A site made mostly of β-strands poses a mixed chemical problem: backbone groups, hydrophobic side chains and charges lie close together, and a binder must cover the greasy parts while compensating polar groups for the water they lose. Here the site belongs to a bacterial thioesterase, and the binder is a nanobody. All structures and binding outcomes below are computational estimates, and none has been measured.

Target sequence: MEISDYKFSLEFSVRDYECDIQGVVNNANYQHYLEHARHEYLISKGISFSRLHDEGIDLIVLKVEIDYIFPLRSMDRFIVTVDIQREGNVRLAFLQNIFRIPDIKLIARGKVTGVATKKGKPVAPGNLIELLGL

Starting nanobody, numbered sequentially along the chain: ELQLVESGGGLVQAGGSLTVSCAASGDISGAFLMGWSRQAPGKERELVAEIYGDGYTNYADTVKGRFTISRDNAKNTLYLQMNSLKPEDTAMYYCAAKTFVNPRGFKTHWGQGTQVTVSG

Initially, the nanobody's CDR2 loop lies against target L106 and R109, CDR1 touches target F99, and CDR3 covers a stretch that includes target K7, S9 and T81. Mutations always refer to the nanobody, and each design is compared with the working design, the best so far.

## Design 1: G105R

G105R, in CDR3, greatly increases predicted affinity and gives a new working design. Arginine keeps glycine's backbone hydrogen bond to target S9 and adds packing against target Y6. The backbones of binder P103 and R104 also gain hydrogen bonds to S9, although binder F106 loses contact with target D83. Replacing a flexible glycine may help settle the loop along the target strand.

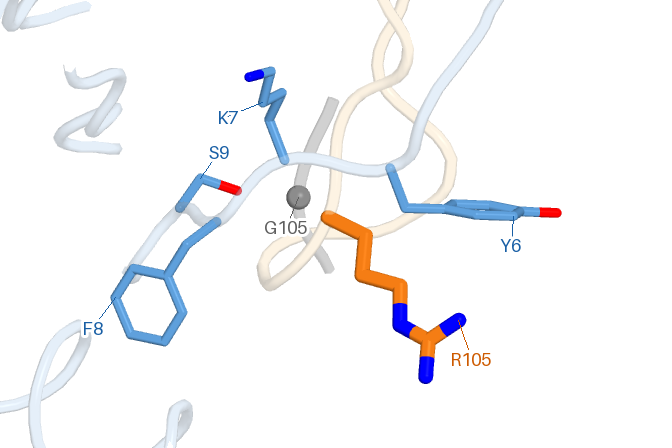
G105R beside target Y6, K7, F8 and S9, with the old side chain gray, the new one orange and target residues blue. These views use one predicted model apiece and draw its polar contacts as dashes; the text counts only contacts that most of the models share.

## Design 2: Y56F

Y56F, in CDR2, is predicted to be harmless but no help. Either ring rests against target I69, L106 and R109, suggesting that the hydroxyl contributes little. The working design keeps tyrosine.

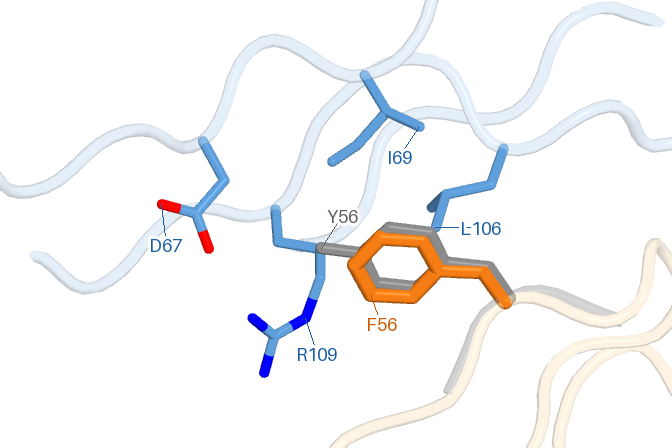
Y56F with target D67, I69, L106 and R109.

## Design 3: F100V/F106L

With F100V/F106L in CDR3, the design ranks far worse. Binder F100 normally covers target I79, T81, F99 and I104, while binder F106 lies against target K7, F8, T81 and V82. The variant cannot be placed reliably on the target. Smaller aliphatic groups probably cover these surfaces poorly, but the loss cannot be assigned to either mutation.

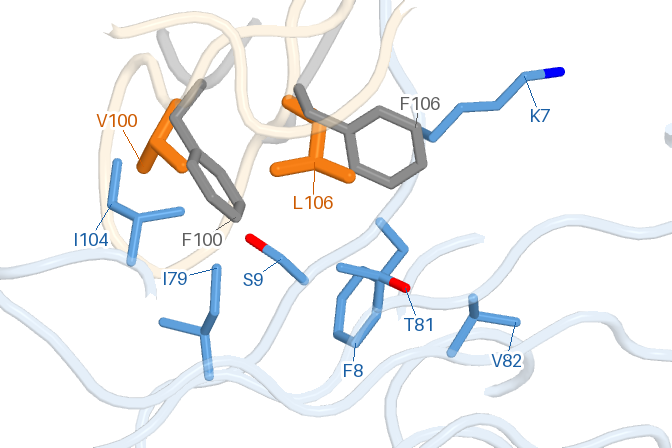
F100V/F106L among target K7, F8, I79, T81, V82 and I104.

## Design 4: Y52W/K107F

Predicted affinity decreases sharply with Y52W/K107F. In the working design, Y52 of CDR2 hydrogen-bonds to target N97 and R109 and also touches F99 and L106, while K107 of CDR3 contacts target Y6. No dependable binding arrangement emerges for the variant. Tryptophan's bulk and lack of a hydroxyl may be responsible, though replacing the lysine could also matter.

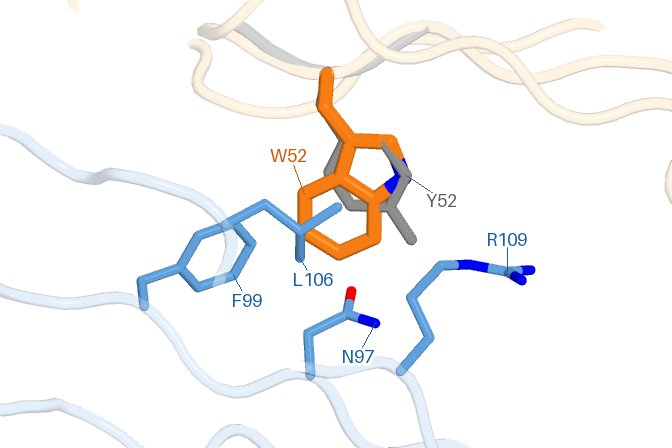
Y52W overlaid on the working design's pose, with target N97, F99, L106 and R109.

## Design 5: Y52N

Y52N alone is predicted to be very harmful, and the nanobody's placement becomes uncertain. Asparagine can form hydrogen bonds, but it is probably too short to reach target N97 and R109 as tyrosine does, and it offers no ring to target F99 and L106.

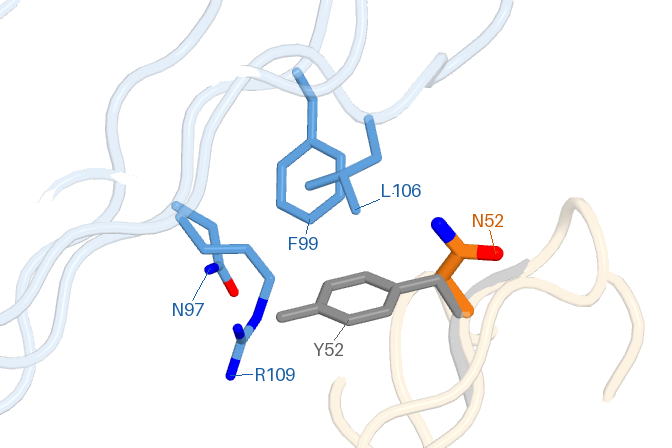
Y52N overlaid on the working design's pose, near target N97, F99, L106 and R109.

## Design 6: N58Q/N102V/T108G

The combination N58Q/N102V/T108G ranks far worse. In CDR2, glutamine preserves the contact with target R109. In CDR3, valine loses asparagine's faint touch on target S9, and glycine trades threonine's backbone hydrogen bond with target D5 for glancing contacts. Binder P103 and R105 lose their backbone bonds to S9, although R104 gains one. A loosened CDR3 is a plausible cause, with no single mutation isolated.

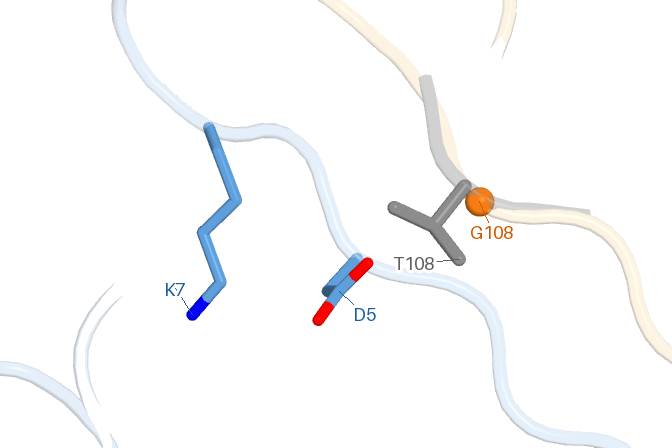
T108G beside target D5 and K7.

## Design 7: F106H

F106H decreases predicted affinity. Histidine retains the backbone pairing with target K7 and the packing against K7 and T81, and it adds a hydrogen bond to the backbone of target F8. However, packing against target F8 and V82 disappears. The new bond apparently fails to repay the loss of a larger, more hydrophobic ring.

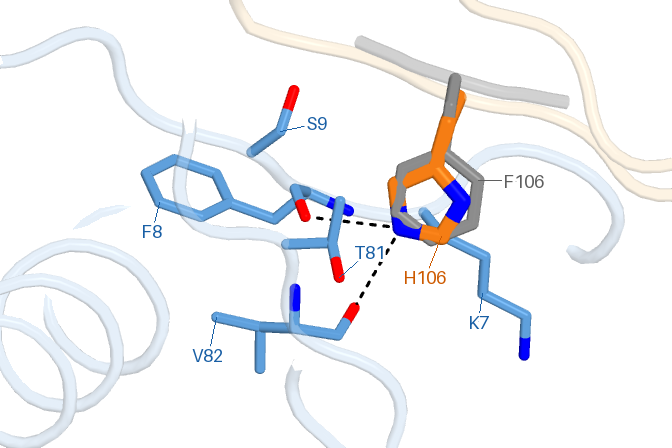
F106H with target K7, F8, S9, T81 and V82.

## Design 8: D54Q/F106N

Together, D54Q/F106N are predicted to do serious harm. Binder D54, in CDR2, normally forms a salt bridge with target K105 and a hydrogen bond to the backbone of target L106. Glutamine removes that negative charge, while asparagine removes the ring at binder position 106. Either could matter, and the modelled complex is too uncertain to say more.

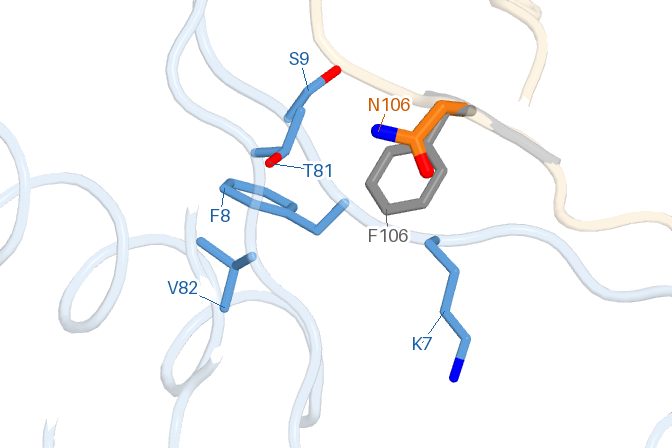
F106N overlaid on the working design's pose, beside target K7, F8, T81 and V82.

## Design 9: Y52F

The Y52F design ranks far worse. Phenylalanine keeps the packing against target N97, F99, L106 and R109, but the hydrogen bonds to N97 and R109 vanish. Since only the hydroxyl is removed, those bonds are the likely explanation. Compare Y56F: the same substitution is neutral where the hydroxyl has no bonding partner on the target.

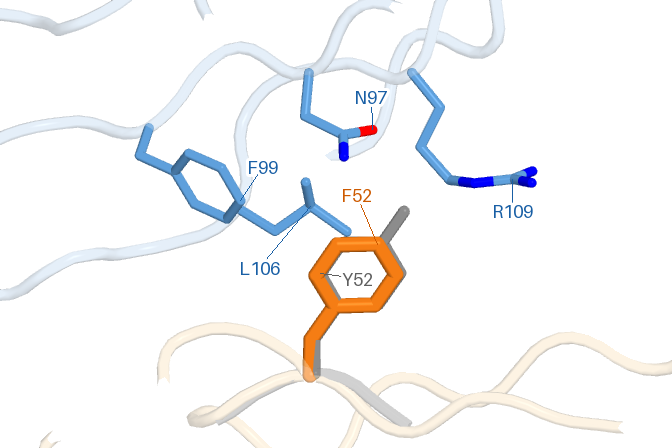
Y52F among target N97, F99, L106 and R109.

## Design 10: P103S/F106Y

P103S/F106Y, in CDR3, is predicted to be helpful, and both mutations join G105R in the working design. Serine keeps proline's backbone bond to target S9 and adds packing and a hydrogen bond with target E11. Tyrosine still lies against target K7, F8 and T81, but now hydrogen-bonds to the backbone of V82 instead of packing against that residue. Either new polar contact, or both, could explain the gain.

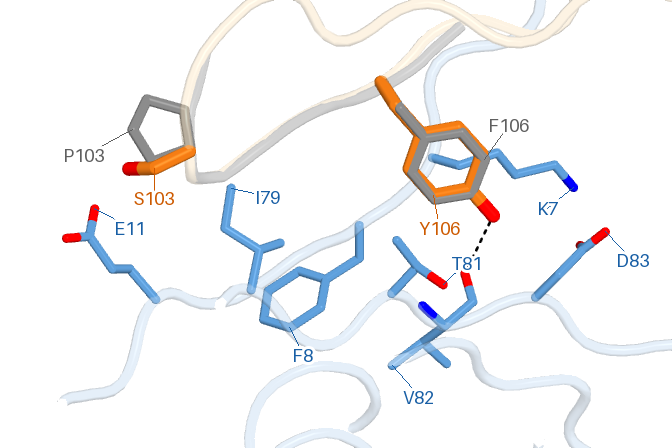
P103S/F106Y with target K7, F8, E11, T81 and V82.

## Design 11: L33K/K98H/Y106W

Predicted affinity increases with L33K/K98H/Y106W, and all three are carried forward. In CDR1, lysine hydrogen-bonds to target N97, which leucine only grazes. In CDR3, histidine gives up the salt bridge from binder K98 to target D83 and finds no stable contact.

Tryptophan extends the ring's packing to target S9 and D83, and hydrogen-bonds to the backbone of target F8 in place of V82. Binder T108 also gains a hydrogen bond to target K7. The gains seem to outweigh the lost salt bridge, though each mutation's share is unknown.

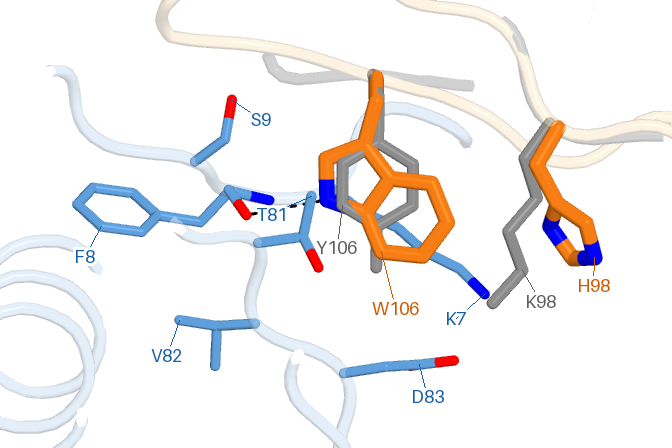
K98H/Y106W near target K7, F8, S9, T81 and D83.

## Design 12: F32W/F100Y/R105P

F32W/F100Y/R105P ranks far worse and yields no trustworthy complex. Binder F32 and F100 both contact target F99 in the working design, so enlarging them might crowd that patch. Proline removes the arginine that lies against target Y6 and constrains the backbone near target S9. These possible causes cannot be separated.

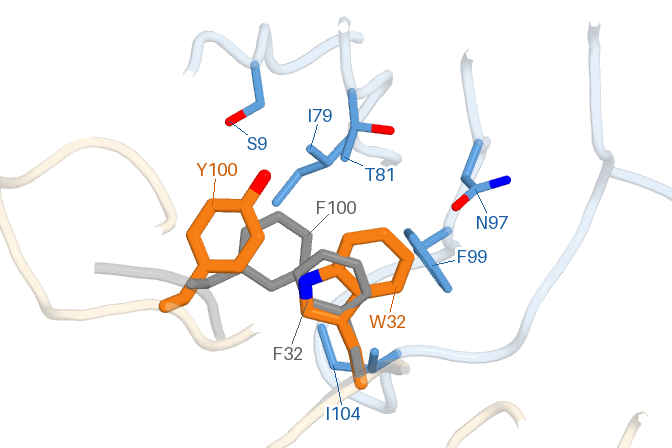
F32W/F100Y overlaid on the working design's pose, with target I79, T81, N97, F99 and I104.

## Design 13: Y56F

Applied to the current working design, Y56F leaves predicted affinity essentially unchanged and is not retained. The ring still meets target I69, L106 and R109. Binder D54 loses its packing against target K105, at no evident cost.

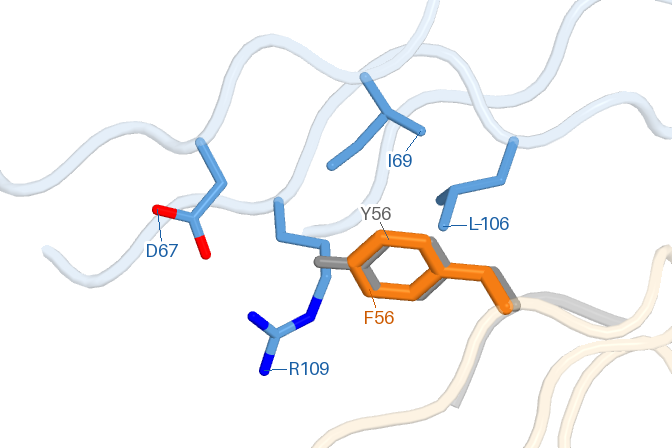
Y56F beside target D67, I69, L106 and R109.

## Design 14: N102D/S103F/R105H

A large decrease in predicted affinity follows N102D/S103F/R105H, and the binding geometry is left in doubt. Phenylalanine cannot reproduce serine's hydrogen bond to target E11, histidine may fit target Y6 less well than arginine, and aspartate adds charge where asparagine merely brushes target S9. Any of these could unsettle CDR3.

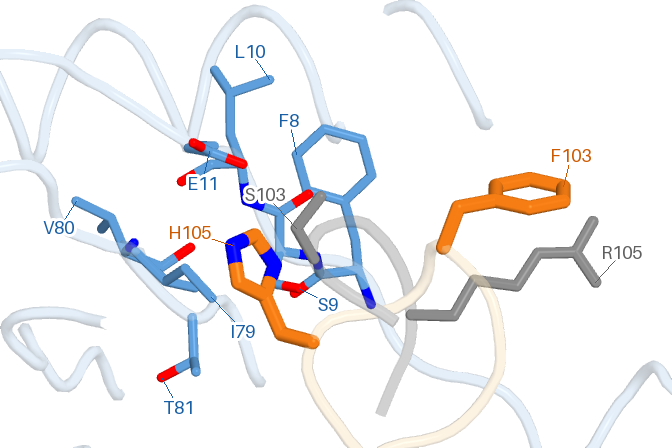
S103F/R105H overlaid on the working design's pose, near target F8, S9, E11 and I79.

## Design 15: Y56L/N102V

Y56L/N102V is predicted to be strongly harmful. Leucine keeps tyrosine's contact with target I69 but loses L106 and R109. Target R109 also loses its salt bridge with binder E50 and its hydrogen bond with binder Y52, and binder D54 stops packing against target K105. The ring may therefore hold R109 in place for its other partners. However, valine again makes no lasting target contact, and since N102V is never tested alone, it may share the blame.

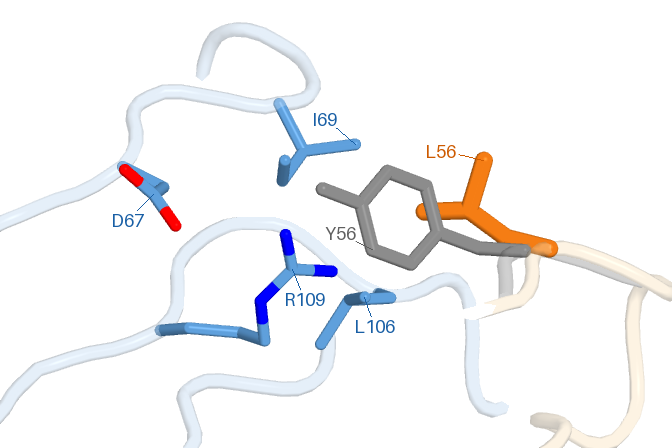
Y56L with target D67, I69, L106 and R109.

## What this target wants

The best design overall is design 11, which carries L33K/K98H/P103S/G105R/F106W relative to the starting nanobody and ranks far better than it, with a confidently predicted interface.

Final sequence: ELQLVESGGGLVQAGGSLTVSCAASGDISGAFKMGWSRQAPGKERELVAEIYGDGYTNYADTVKGRFTISRDNAKNTLYLQMNSLKPEDTAMYYCAAHTFVNSRRWKTHWGQGTQVTVSG

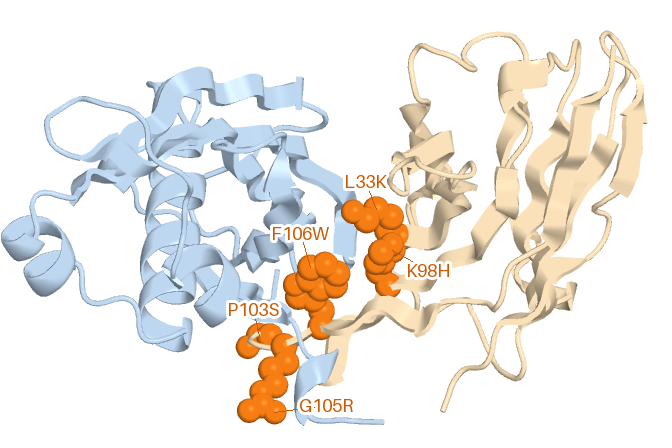
The final complex, with the target pale blue, the binder pale orange and side chains that differ from the start as orange spheres.

In CDR3, the predictions favor a backbone that pairs with target K7 and S9, arginine at 105 against target Y6, and a large aromatic ring at 106. The best combination has tryptophan there, serine at 103 bonding to target E11, and phenylalanine at 100 over the hydrophobic patch. From CDR1, F32 and K33 meet target F99 and N97.

In CDR2, they favor tyrosine at 52, with both ring and hydroxyl, and either tyrosine or phenylalanine at 56, alongside acidic E50 and D54 facing target R109 and K105.

They argue most directly against replacing binder Y52 or putting a smaller, polar side chain at 106. On the weaker evidence of combined mutations, they also discourage replacing F100, losing the ring at 56 or the charge at 54, and introducing proline at 105 or glycine at 108, where the nanobody's backbone bonds to the target.